The target is a DUF3828 domain-containing protein from Kosakonia.

Target sequence: MRYVLSLLLALYLPFASANTGTDVQKEITAFYTYYLNEFGKTPPDELIKTKTMQQWASKKLLARMAVIYDMPEQELLGSDYFTYCQDYDPAWIARLNVSPAKPDGDSMKLDVSLGIENNKAKHLQVWTRKEEGKWKIWRVVDAGNHYEQKLY

Starting minibinder, 94 residues: GPLPPAKRARVLARTFGLLKRKIEDFFPPEDYPIIYRFKEQYVAALIDGRDADAVVREAERELAGDPSLGAKFKRFIVRQKRLLEKNVAYLRSQ

Predicted complex (target, then binder):
Amino acid sequence: MRYVLSLLLALYLPFASANTGTDVQKEITAFYTYYLNEFGKTPPDELIKTKTMQQWASKKLLARMAVIYDMPEQELLGSDYFTYCQDYDPAWIARLNVSPAKPDGDSMKLDVSLGIENNKAKHLQVWTRKEEGKWKIWRVVDAGNHYEQKLY
Amino acid sequence: GPLPPAKRARVLARTFGLLKRKIEDFFPPEDYPIIYRFKEQYVAALIDGRDADAVVREAERELAGDPSLGAKFKRFIVRQKRLLEKNVAYLRSQ
């Protein structure tokens, strides 16, 4: 719970950042570095309820995921929403790549490449939107496979 | 508490197909027999009210000659634990 204080200080982050695209890039890189390390350690239904996840993902997205994980049978989350991977080995994190973010309407959109098994990569598109002064993930698409898990 | 044997058998049978697609996406085909066995043991422990995490530890010991597979099984269980617990609880209540 110590991370909440550091993120609350983010309310003082200047809105006039000259490099919003690179600031969002840094945040999403930090998110995926964190998330991929947690992938095989913390059950996903527990992880998405943490205050740490609230710093990087929209409240609506996390709330919807929590509802889906409580269903006894569901097909809405057939693979992990943030990675579209069934498995992830933390040894592959060195091959994580996050593009600078670019505007897409009221969102900032990023290309994310996750290194996976056999020197292959998962190719994602990630959208962030400002919520409570922070750029938070609200949508992830498996762009490499032209596929999106529709949670709504 | 222990289920009557016939009900236990039905619950086990209905959980066998659970996660089939996920296991086959997660593991290569040569590992299916041993992974299905460990998943079945994990689910049986849940049904019987035993320590299911002990099954993961035993799987890691049995797979000591292939530590990457043991670690992969442990990651798989971490990812699927909630689904397995919810389904077992539901099936026991029927």

All structures described here, and all gains, losses and ties, are computed rather than measured.

In round 1, the binder edit R75L is inferior by the score to the starting design. R75, on binder helix 4, lies against target G40 and D89, forms a salt bridge with D87 and hydrogen bonds to the backbone of Y88. Leucine can make neither polar interaction, which may be why the variant has no reliable predicted pose.

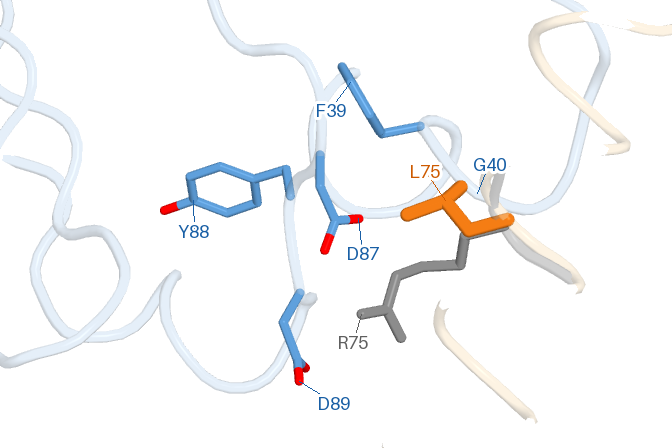
R75L is overlaid on the earlier pose, with the old side chain gray, the new one orange and target residues including G40, D87, Y88 and D89 blue. These views use one predicted model apiece and draw its polar contacts as dashes; the description keeps to bonds found in a majority of the models.

Round 2 combines R82D with N87R, and the variant is expected to be a weaker binder. On helix 4, R82 forms salt bridges with target D45 and D70, while N87 hydrogen bonds to the backbone of target P72. The model cannot place the variant with confidence. An aspartate facing two carboxylates would probably be repelled, although either edit could be responsible.

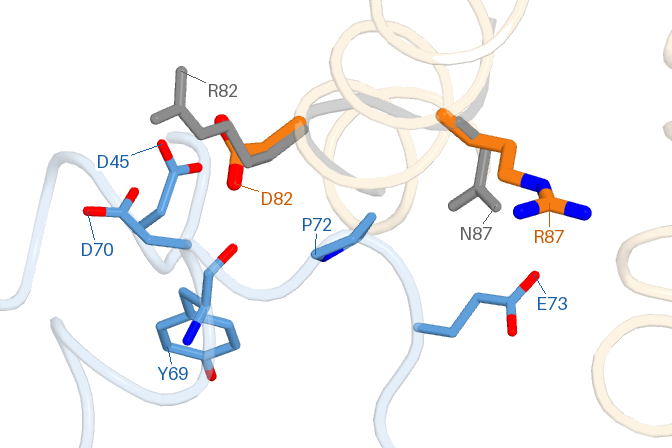
R82D and N87R are overlaid on the earlier pose near target D45, D70 and P72.

F26R and R75Y, in round 3, make the design less likely to bind, by the model. F26 on helix 1 rests against target Q86 and D87, so both edits change residues that meet D87. No dependable pose results, suggesting that an arginine at 26 cannot stand in for the one removed at 75.

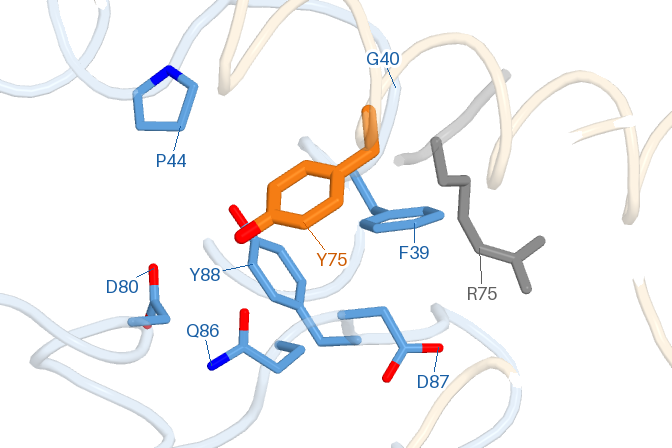
R75Y is shown with target G40, D87 and Y88.

Round 4 tests K86D, which is inferior by the score. The helix 4 lysine lies against target D70, whereas the variant's placement is uncertain. Reversing the charge plausibly sets one carboxylate against another.

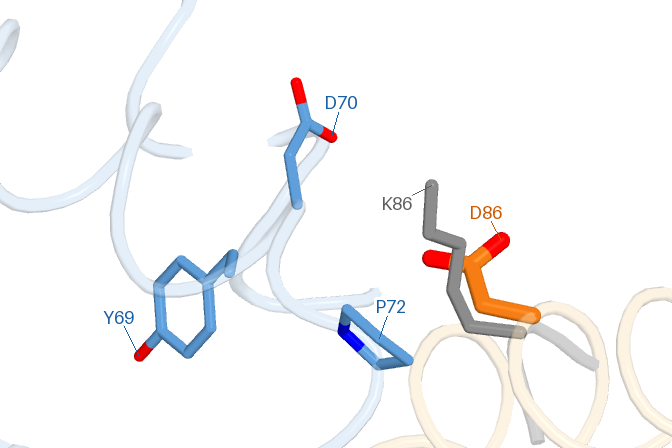
K86D is overlaid on the earlier pose beside target Y69, D70 and P72.

With K72R and R79L, both on helix 4, round 5 gives what is expected to be a weaker binder. K72 forms salt bridges with target D87 and E117. Binder R79 fits against target F39, P44 and D80, hydrogen bonding to the F39 backbone and pairing with the charge of D80. The new contacts cannot be assigned reliably. Because K72R preserves charge, R79L is the likelier cause, though it is not tested alone.

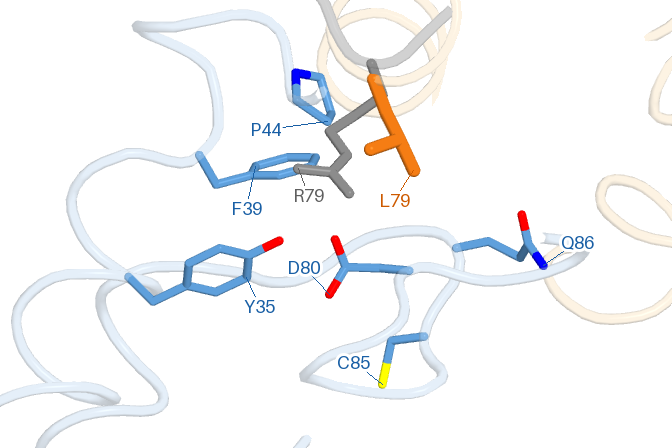
R79L is shown among target F39, P44 and D80.

Round 6 pairs F26H with R79I and is inferior by the score, with no convincing model of the complex. Isoleucine, like leucine, has nothing to offer target D80 or the F39 backbone in place of arginine's polar bonds. The histidine may also contribute by changing the contact with target Q86 and D87.

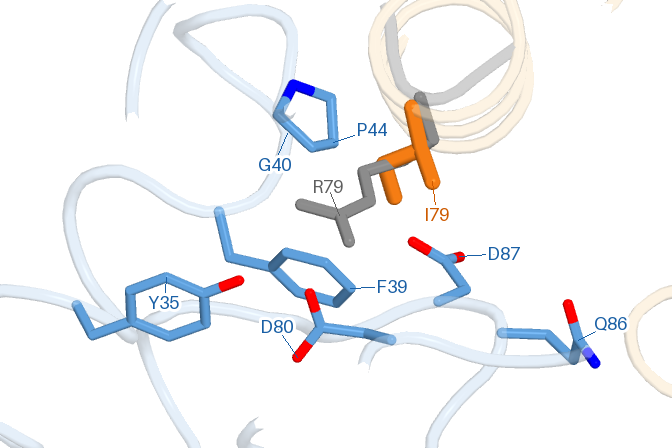
R79I is shown near target Y35, F39, P44 and D80.

The round 7 edit, V78A, leaves the design less likely to bind, by the model, and the start remains the running best. V78 on helix 4 sits against the target loop formed by G40, K41, T42 and P43. The variant finds no well-defined pose, probably because alanine is too small to preserve that fit.

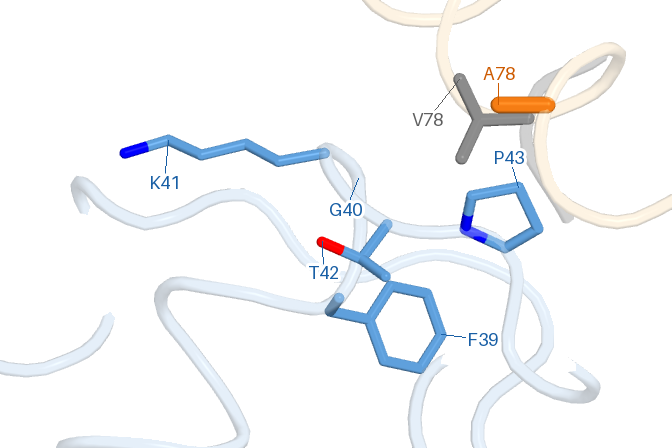
V78A is overlaid on the earlier pose beside target G40, K41, T42 and P43.

In round 8, F26V with R82G is far superior by the score and becomes the running best. V26 keeps the contacts with target Q86 and D87, while G82 gives up both salt bridges and only grazes target D45. Elsewhere, binder R75 gains packing against target Y88, and binder K72 loses its salt bridge with target D87. These contacts do not readily explain so large a gain. Smaller side chains may let the helices seat better, but neither edit can be credited separately.

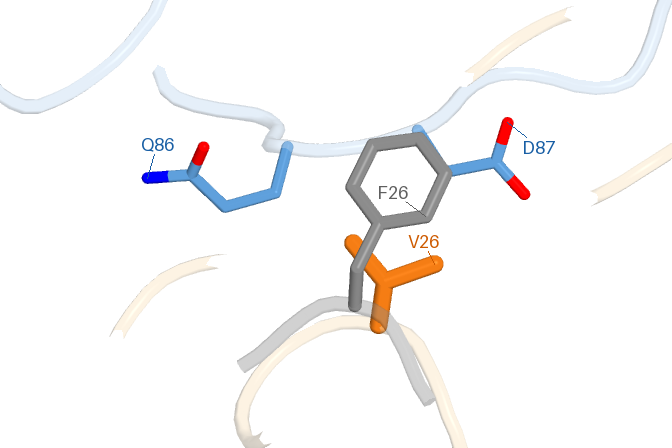
F26V is shown against target Q86 and D87.

Round 9 applies R79Y to this design, and the result is expected to be a much weaker binder. The arginine's bonds to target D80 and the F39 backbone give way to an uncertain pose. Since tyrosine is large but neutral, this single edit suggests that bulk cannot replace arginine's charge and hydrogen-bonding geometry.

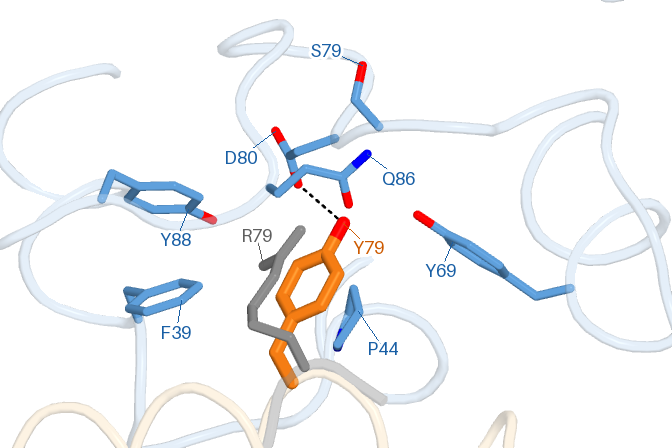
R79Y is shown with target F39, P44, D80 and Y88.

K39G on helix 2 and S68A on helix 4 make up round 10; the pair is superior by the score and is carried forward. Neither position has a persistent target contact before or after, and binder K72 loses its salt bridge with target E117. The contacts leave the gain unexplained, though an effect on the binder's own fold is possible.

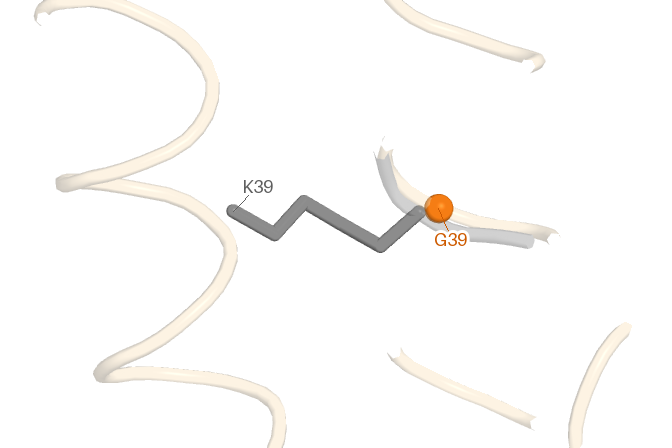
K39G is shown with no target residue near enough to draw.

Round 11 introduces E24D and N87L, which leave the score about level, so neither is kept. Position 24 on helix 1 makes no lasting target contact with either side chain. In the running best, N87 lies against target E73. Leucine reaches both P72 and E73, but binder L18 loses its own contact with E73, and these changes may offset each other.

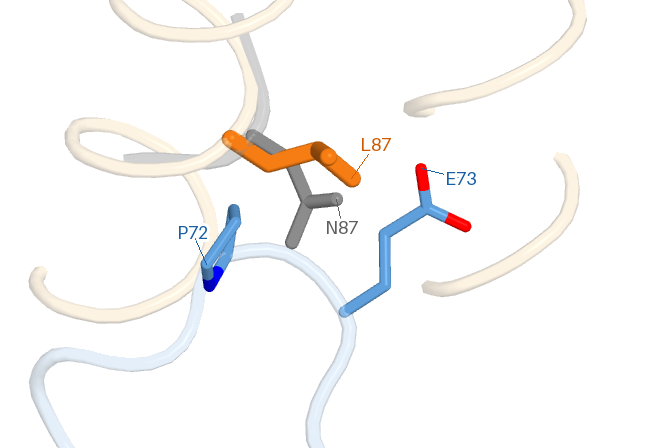
N87L is shown beside target P72 and E73.

In round 12, L83N makes the design more likely to bind, by the model, and joins the running best. The helix 4 leucine only brushes target M71, E73 and Q74, and the asparagine makes similarly light contact with Y69 and Q74. Binder K22 also gains a hydrogen bond to target Q86. The benefit may therefore be indirect, or may reflect a polar side chain better suiting this largely polar surface.

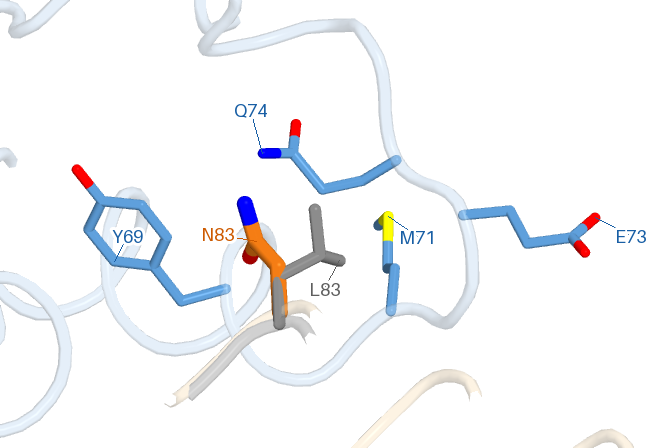
L83N is shown with target Y69, M71, E73 and Q74.

Round 13, R14E with K72E, is far inferior by the score. R14 on helix 1 forms a salt bridge with target E73, and binder K72 lies against target D87. With glutamate at both positions, the model settles on no trustworthy arrangement. Repulsion from the acidic target residues is a reasonable inference, although each edit's share is unknown.

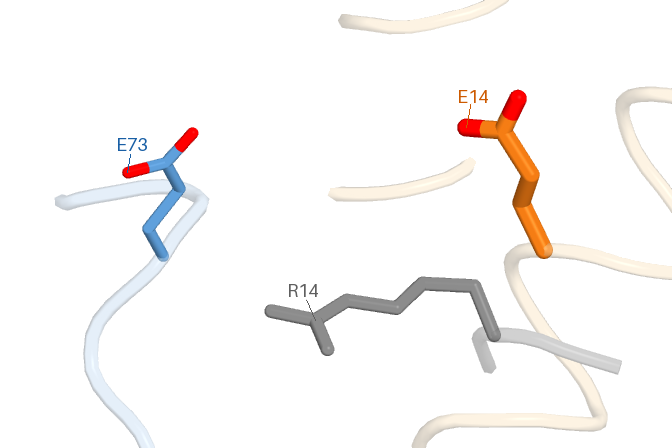
R14E is shown next to target E73.

R21E and R79H follow in round 14, giving what is expected to be a much weaker binder. R21 on helix 1 pairs with target E75, whereas the glutamate holds no stable contact. H79 still lies against target F39 and P44, but its backbone hydrogen bond moves from F39 to G40 and the D80 salt bridge disappears. Binder K22 also loses its hydrogen bond to target Q86. The retained packing apparently cannot make up for the lost polar interactions.

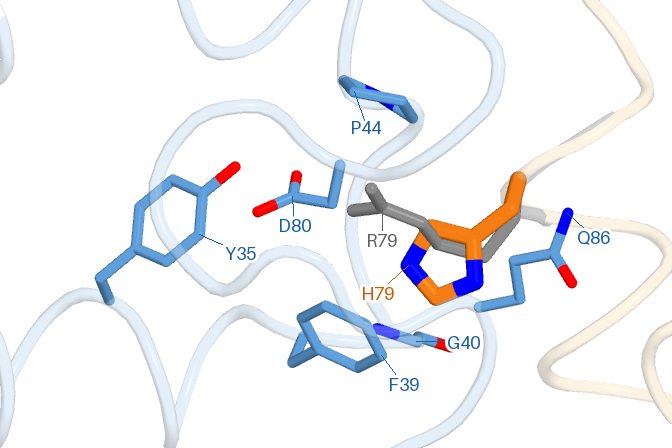
R79H is shown among target F39, G40, P44 and D80.

Round 15 combines D25S and K86A, and by the model the variant is far less likely to bind. D25 on helix 1 rests against target Q86, which serine hardly reaches. K86 in the running best both contacts target D70 and forms a salt bridge with it, while alanine only skims Y69 and D70. Either shortened side chain could account for the decline.

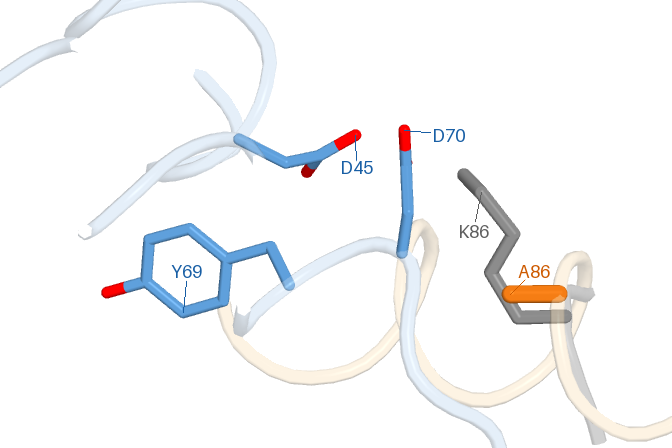
K86A is shown with target D45, Y69 and D70.

The best design overall is that of round 12, which carries F26V, K39G, S68A, R82G and L83N. It is far superior to the start by the score, and its interface is predicted with confidence.

Final sequence: GPLPPAKRARVLARTFGLLKRKIEDVFPPEDYPIIYRFGEQYVAALIDGRDADAVVREAERELAGDPALGAKFKRFIVRQKGNLEKNVAYLRSQ

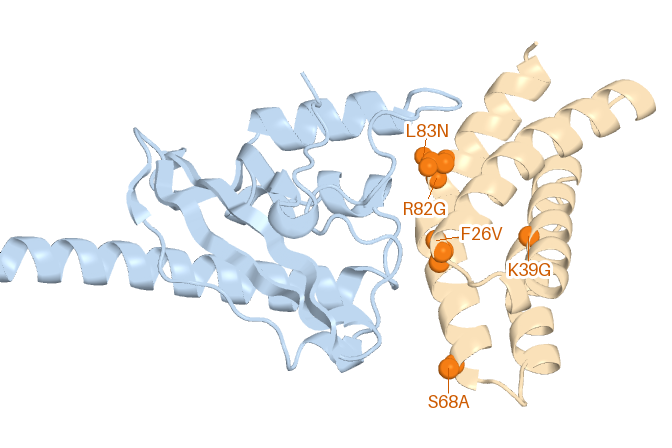
The whole final complex is shown with the target pale blue, the binder pale orange and the side chains that differ from the start as orange spheres.

The predictions favor a binder that presents long, positive side chains to this target's acidic surface. On helix 4, single edits support arginine at 75 for target D87 and the Y88 backbone, arginine at 79 for target D80 and the F39 backbone, and lysine at 86 for target D70. They also support valine over alanine at 78, against the target loop from G40 to P43. Binder K72, N87 and Y90 add contacts with target D87, E73 and P72, respectively. On helix 1, R14 and R21 pair with target E73 and E75, K22 hydrogen bonds to target Q86 and the G78 backbone, and binder D25 and V26 rest against Q86. The evidence for that helix comes only from paired edits and modelled contacts.

Not every salt bridge is needed: the predictions prefer glycine at 82 together with valine at 26, along with asparagine at 83 and, away from the interface, G39 together with A68. They disfavor acidic side chains facing the target's carboxylates, hydrophobic or aromatic replacements for R75 and R79, and shorter side chains at 78 or at 25 and 86 together.